# Refining a nanobody, one substitution at a time

Our target is the bacterial proteic killer suppression protein: MIKSFRDRRTAAIARGTPSRKLPRDIQRTALKKLRQLEAATNLDDLRIPPGNRLEALRGNREGQHSIRINSQWRICFRFHDGDAHDVEIVDYH

Our starting nanobody, numbered sequentially along its chain: QLQLVESGGGLVQAGGSMRLSCAASRNIDLMQLGWHRQAPGKQRELVAKIGRPSTRYADSVKGRFTISRDNTKNTVYLQMNSLKVEDTAVYYCAASDIYIMEEYWGQGTQVTVSS

Co-folded model of the target and the binder:
């Protein structure tokens, strides 16, 4: 389950509320991916669909994972004890 | 503000069944809901948790307890079967609104399992 969000724009999208701070063309896909993350009970649940491209992050995001919204945008999070924490929509341009 | 009120606790024989209810003062559709318990001299522990749509149970209650929700009645339930003396505790209802980072707790209901 999702236990926390990193920022309010991500929380708004997850609630189903449009955000002026994000591109309109990603928001429906972002909501779909956030619902998949909410339903996950373990990290491996997120390998399906394979378009998620579940990835362990490194560098300044070490200890986080991501799933893709598109070629530029990702959802980043920490996952432990069956929950997703610090969930964030991130520009990976 | 959200208020939570537990009911259905009491005394029950080991091997028996009991159903706890938690009435919420407003809509719970977007909330994560749970039951926790605290035995005398012990820390509060998670018993069961229900999101949208996932459920999770403590290992000690798997197969015996069932969490459910009725969003039209703003109510969450805990069905407790095959009760054991070690299930004796105060049971608390909890609700999380993760979108605004708010957490709400009931005042608890006592469950006592006698042998």
């Amino acid at each position: 389950m999702i236990k926390s969000f990193r920022d309010r724009r991500t929380a708004a999208i997850a609630r189903g509320t449009p955000s002026r701070k994000l591109p309109r063309d990603i928001q429906r896909t972002a909501l779909k991916k956030l619902r998949q993350l909410e339903a996950a009970t373990n990290l491996d649940d997120l390998r399906i669909p394979p378009g998620n491209r579940l990835e362990a992050l490194r560098g300044n995001r070490e200890g986080q994972h991501s799933i893709r919204i598109n070629s530029q945008w990702r959802i980043c999070f920490r996952f432990h004890d069956g929950d997703a924490h610090d969930v964030e929509i991130v520009d990976y341009h | 503000q959200l208020q939570l009120v537990e009911s259905g606790g009491g005394l029950v024989q080991a091997g028996g069944s009991m159903r706890l209810s938690c009435a919420a003062s407003r809509n719970i559709d977007l909330m994560q809901l749970g039951w926790h318990r605290q035995a005398p001299g012990k820390q509060r522990e998670l018993v069961a948790k229900i999101g949208r749509p996932s459920t999770r149970y403590a290992d000690s209650v798997k197969g015996r307890f069932t969490i459910s929700r009725d969003n039209t009645k703003n109510t969450v339930y805990l069905q407790m079967n095959s009760l054991k003396v070690e299930d004796t505790a105060v049971y608390y209802c909890a609700a999380s609104d993760i979108y605004i980072m708010e957490e709400y707790w009931g005042q608890g209901t006592q469950v006592t399992v006698s042998s």

Every structure and binding effect here is computed rather than measured, so take each as a prediction.

## 1. R56->K

We begin in the binder's CDR2 with R56->K. The starting design, our first template, has no reliable bound pose, so R56 has no contacts we can assign. The substitution leaves us with a weaker predicted binder. The pose stays uncertain, giving us no structural explanation.

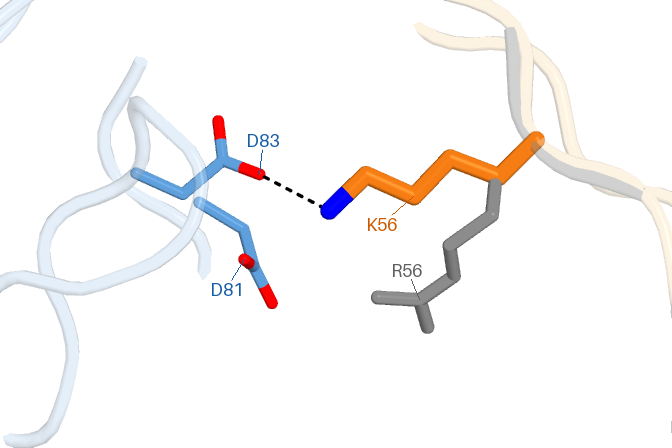
R56->K with the designs superimposed, showing the old side chain in gray, the new in orange, and target D81 and D83 in blue. Throughout, dashed lines are the polar contacts of just the one model drawn; the description keeps to bonds found in a majority of the models.

## 2. R52->L

Staying in CDR2, we trade a positive charge with no known partner for a hydrophobic side chain. The likely effect of R52->L is that binding gets weaker. Neither design docks convincingly, so we cannot say why.

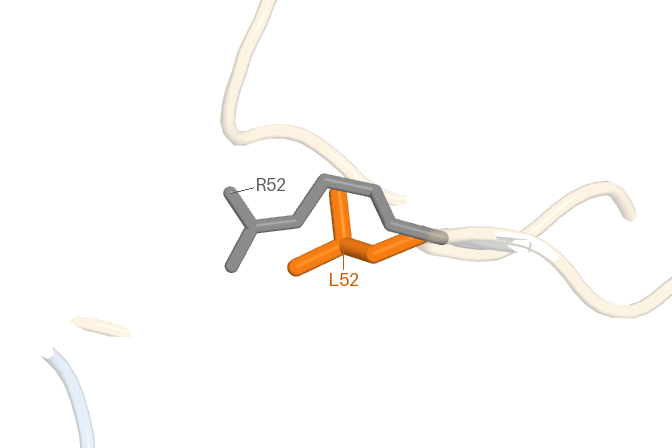
R52->L with the designs superimposed and no target residue near enough to draw.

## 3. Y99->L

Now we move to CDR3 and remove an aromatic ring whose contacts are also unknown. We flag Y99->L as probably looser than the template. This candidate finds no definite place on the target either.

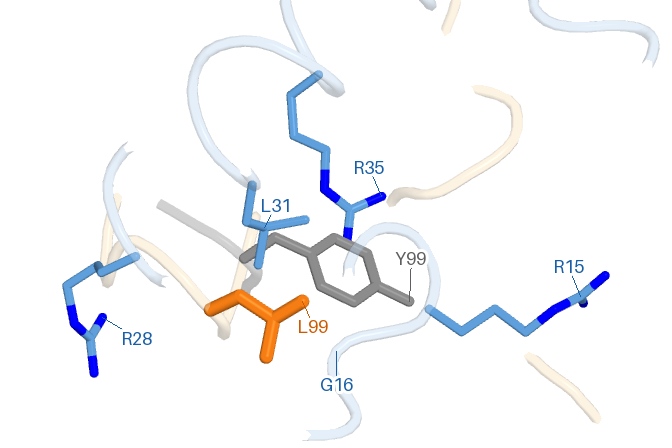
Y99->L with the designs superimposed, beside target R15, G16, R28, L31 and R35.

## 4. S54->K

What about adding charge? S54->K replaces a small CDR2 serine, with no established partner, by a long, positive lysine. It leaves the nanobody a weaker binder in the prediction, with no dependable contacts to interpret.

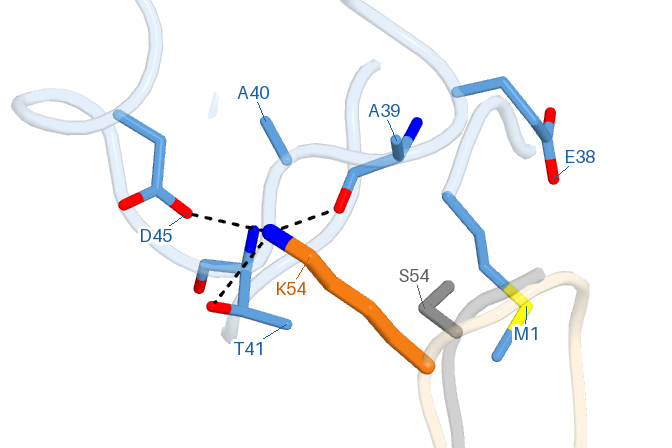
S54->K with target M1, E38, A39, A40, T41 and D45.

## 5. Q32->E

In CDR1, where contacts are equally uncertain, we turn an amide into an acid of similar shape. The expected effect of Q32->E is weaker binding. The pose remains unresolved, and so does the cause.

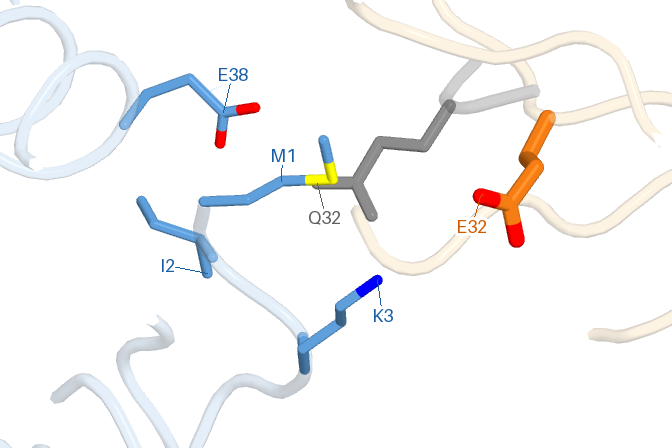
Q32->E with target M1, I2, K3 and E38.

## 6. I100->T

Back in CDR3, I100 has no assignable contacts, and we make it smaller and more polar. I100->T comes out as probably looser than the template. Once more, there is no trustworthy interface to inspect.

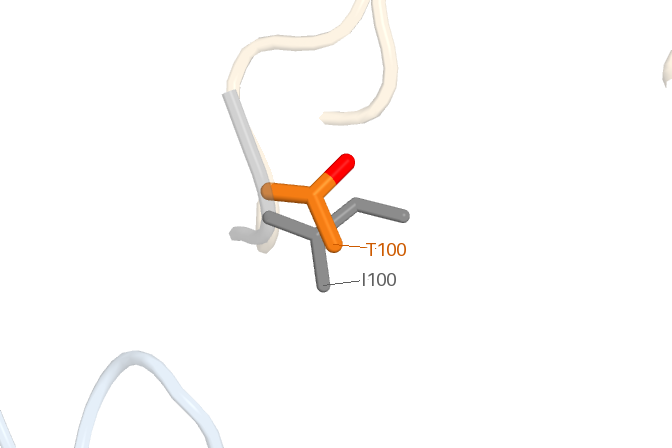
I100->T with the designs superimposed and no target residue within drawing range.

## 7. I100->D

We take that same isoleucine and give the position a negative charge. I100->D leaves us with a far stronger predicted binder, which becomes the template.

We now have a credible pose, with D100 forming a salt bridge to target R15. That pairing may help settle the loop, although it does not establish that this position needs an acid.

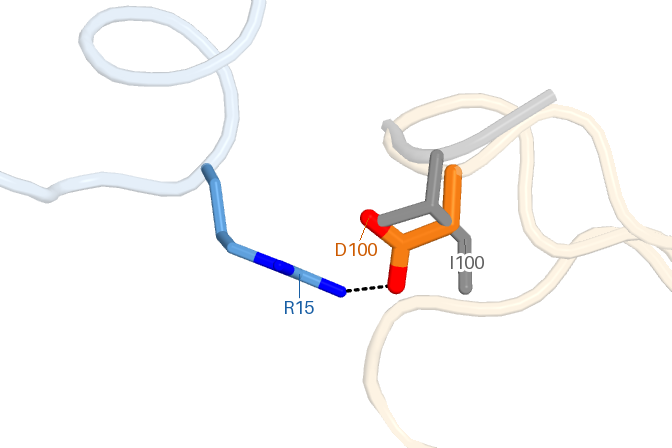
I100->D with target R15.

## 8. Y99->I

Next door, binder Y99 rests against target F5, A11, A14 and R15. The likely effect of Y99->I is that binding gets much weaker. The defined pose disappears, plausibly because a branched aliphatic side chain cannot cover the patch that a broad ring does.

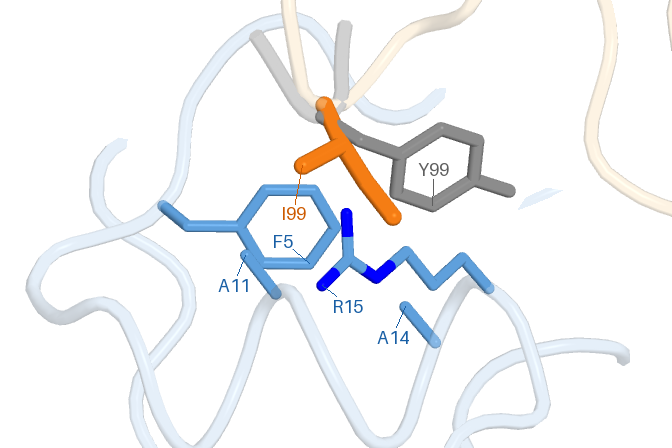
Y99->I with target F5, A11, A14 and R15.

## 9. T55->V

In CDR2, T55 only grazes target M1 and T41, and we exchange its hydroxyl for a methyl group. We flag T55->V as probably looser than the template. V55 brushes M1 alone, while binder S54 gains a hydrogen bond to the backbone of target E38. These small shifts do not clearly explain the decline.

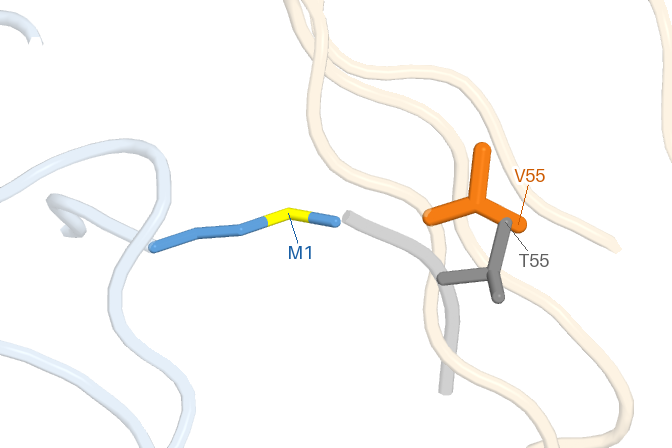
T55->V with target M1.

## 10. I98->L

In CDR3, I98 nestles against target I2, K3 and F5, and leucine would simply move its branch point. I98->L leaves the nanobody a much weaker predicted binder. We lose the reliable pose, suggesting that shape matters here beyond hydrophobicity.

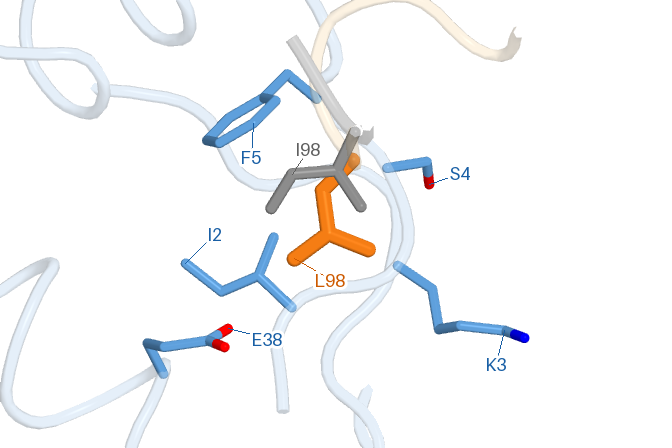
I98->L with the designs superimposed, beside target I2, K3, S4, F5 and E38.

## 11. D100->N

Now we neutralize binder D100, the salt-bridge partner of target R15. The expected effect of D100->N is weaker binding.

N100 holds no persistent contact. Binder L30 now meets target R15 and binder S54 hydrogen-bonds to the backbone of target E38, while binder P53 loses its packing against target A39. With so much shifting, we cannot blame the missing charge alone.

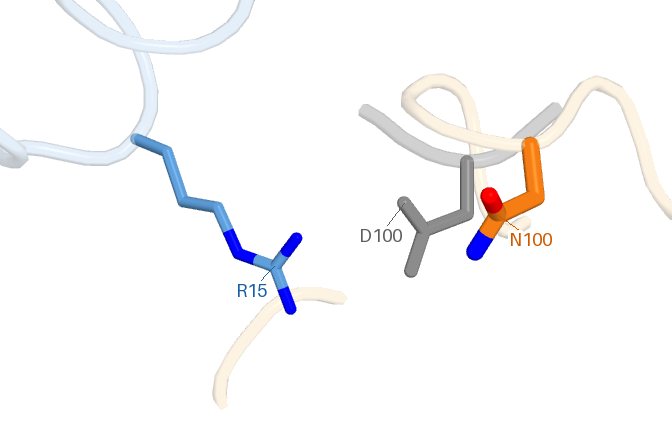
D100->N with target R15.

## 12. R52->H

In CDR2, R52 sits near target R35, positive beside positive, and histidine is shorter and mostly neutral. R52->H comes out as probably far looser than the template. The candidate no longer docks convincingly, which the charge pairing does not explain.

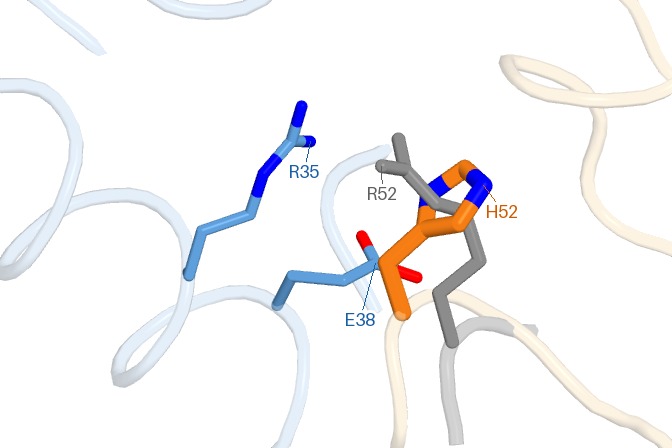
R52->H with target R35 and E38.

## 13. R52->E

Suppose we reverse the charge beside target R35 instead. R52->E leaves us with a far weaker predicted binder, again without a settled pose. Leucine, histidine and glutamate all fall short here, so arginine may have a role, perhaps in shaping the loop, that its target contacts do not reveal.

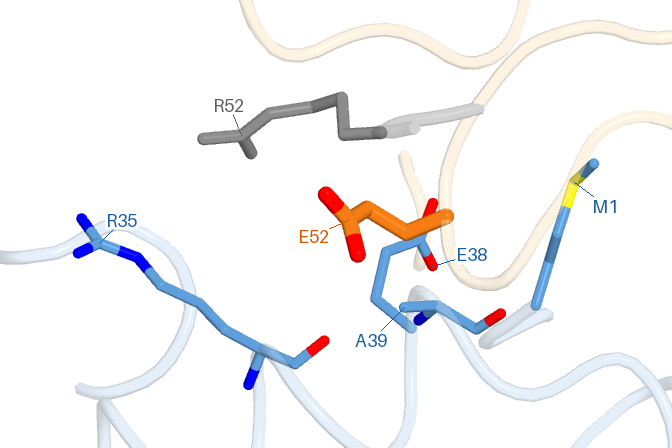
R52->E with the designs superimposed, beside target M1, R35, E38 and A39.

## 14. P53->F

One step along CDR2, P53 lies against target A39, and we put in a large aromatic ring. We flag P53->F as probably tighter than the template, and carry it forward alongside D100.

F53 spreads across target R35, E38 and A39. That wider coverage of the helix seems to outweigh two losses: binder Q32's hydrogen bond to target E38, and binder Y99's contact with target A11.

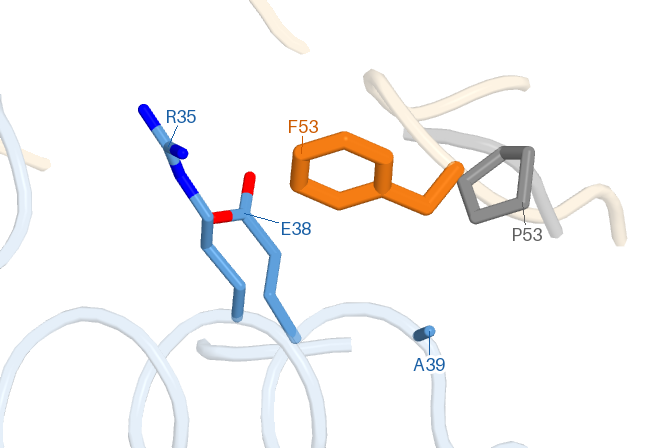
P53->F with target R35, E38 and A39.

## 15. G51->M

Also in CDR2, G51 makes glancing contact with target M1, and we give it a long, flexible side chain. The likely effect of G51->M is that binding gets much weaker. No dependable pose remains. Perhaps methionine lacks room, or the loop needs glycine's backbone freedom.

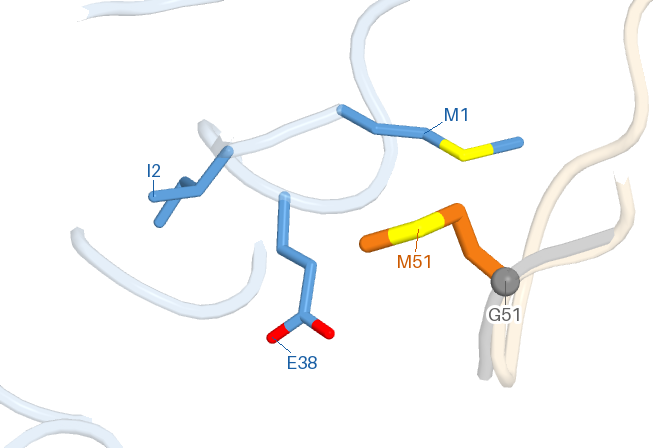
G51->M with the designs superimposed, beside target M1, I2 and E38.

## 16. Q32->E

We revisit Q32->E on the current template, where Q32 touches target M1 and hydrogen-bonds to the backbone of target I2. The substitution leaves a far weaker predicted binder, whose placement is uncertain. Glutamate lacks the amide's hydrogen-bond donor and would bring negative charge near target E38, and either could be responsible.

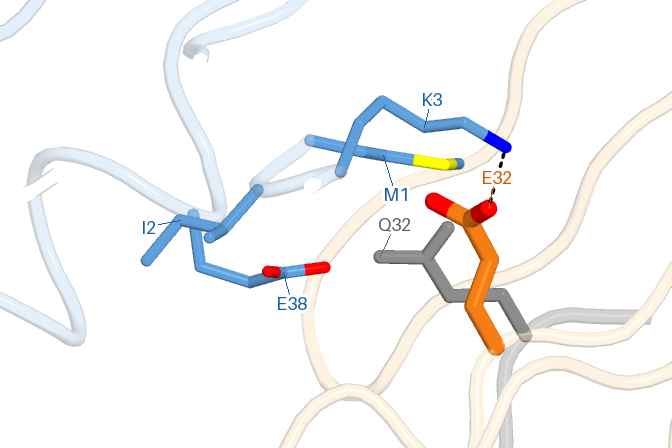
Q32->E with target M1, I2, K3 and E38.

## 17. D100->L

Binder D100 still pairs with target R15, and this time we substitute a hydrophobic leucine. D100->L comes out as probably tighter than the template, and takes its place.

L100 has no lasting target contact, but binder S54 gains a hydrogen bond to the backbone of target A39. The salt bridge therefore looks dispensable, at least with F53 present. The benefit may be indirect, since the contacts do not explain this position's preferences.

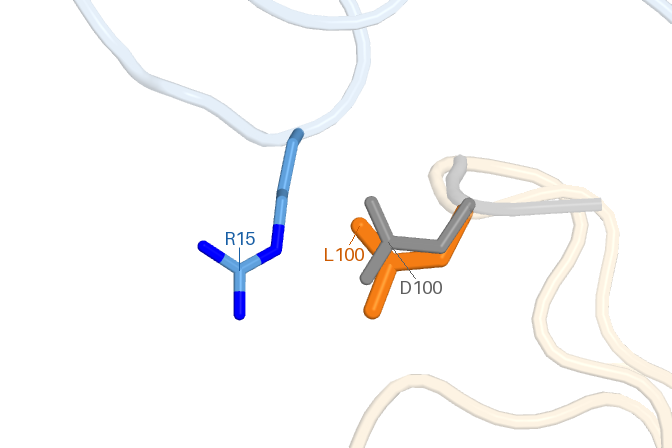
D100->L with target R15.

## 18. I98->L

With F53 and L100 in place, we return to binder I98, still lying against target I2, K3 and F5. The expected effect of I98->L is much weaker binding. The pose is lost on this template too, supporting the inference that isoleucine's branching matters.

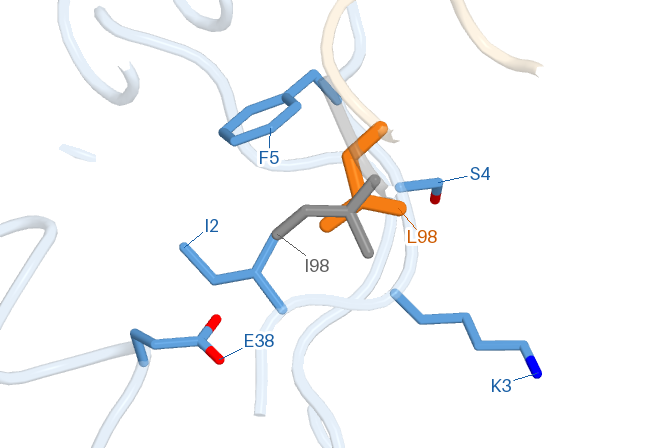
I98->L with target I2, K3, S4, F5 and E38.

## What this target wants from a binder

Our best design overall is candidate 17: QLQLVESGGGLVQAGGSMRLSCAASRNIDLMQLGWHRQAPGKQRELVAKIGRFSTRYADSVKGRFTISRDNTKNTVYLQMNSLKVEDTAVYYCAASDIYLMEEYWGQGTQVTVSS

It differs from the start by P53->F and I100->L, the latter reached through aspartate. Its modeled interface is well defined, and its predicted binding is far stronger.

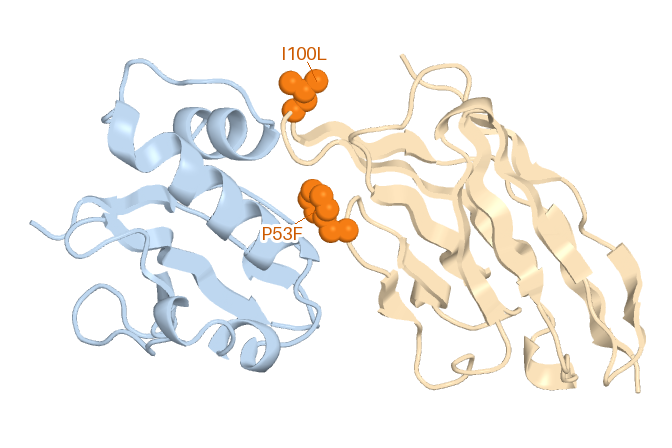
The whole final complex, with the target pale blue, the binder pale orange, and the substituted side chains F53 and L100 as orange spheres.

So what do the predictions favor? First, they favor a close fit around the target's N-terminus. Binder I98 covers target I2, K3 and F5, while the neutral amide of binder Q32 meets target M1 and the I2 backbone.

Second, they favor aromatic rings against the target's helices. Binder F53 covers target R35, E38 and A39, and binder Y99 spans target F5, A14 and R15 while hydrogen-bonding to E38. Alongside them, binder L30 rests on target R15, and the small, polar binder S54 engages target A39.

Third, the modeled interface sets positive side chains against an acidic patch. Binder K49 and R56 both form salt bridges with target D83. K49 also touches target M1, and R56 hydrogen-bonds to the backbone of target D81 and G82.

In the binder, the predictions discourage leucine at 98, losing the ring at 99, an acid at 32, bulk at 51 and valine at 55. They also favor two residues that contacts alone would never recommend: R52, despite its positive neighbor, and L100, despite having no steady partner.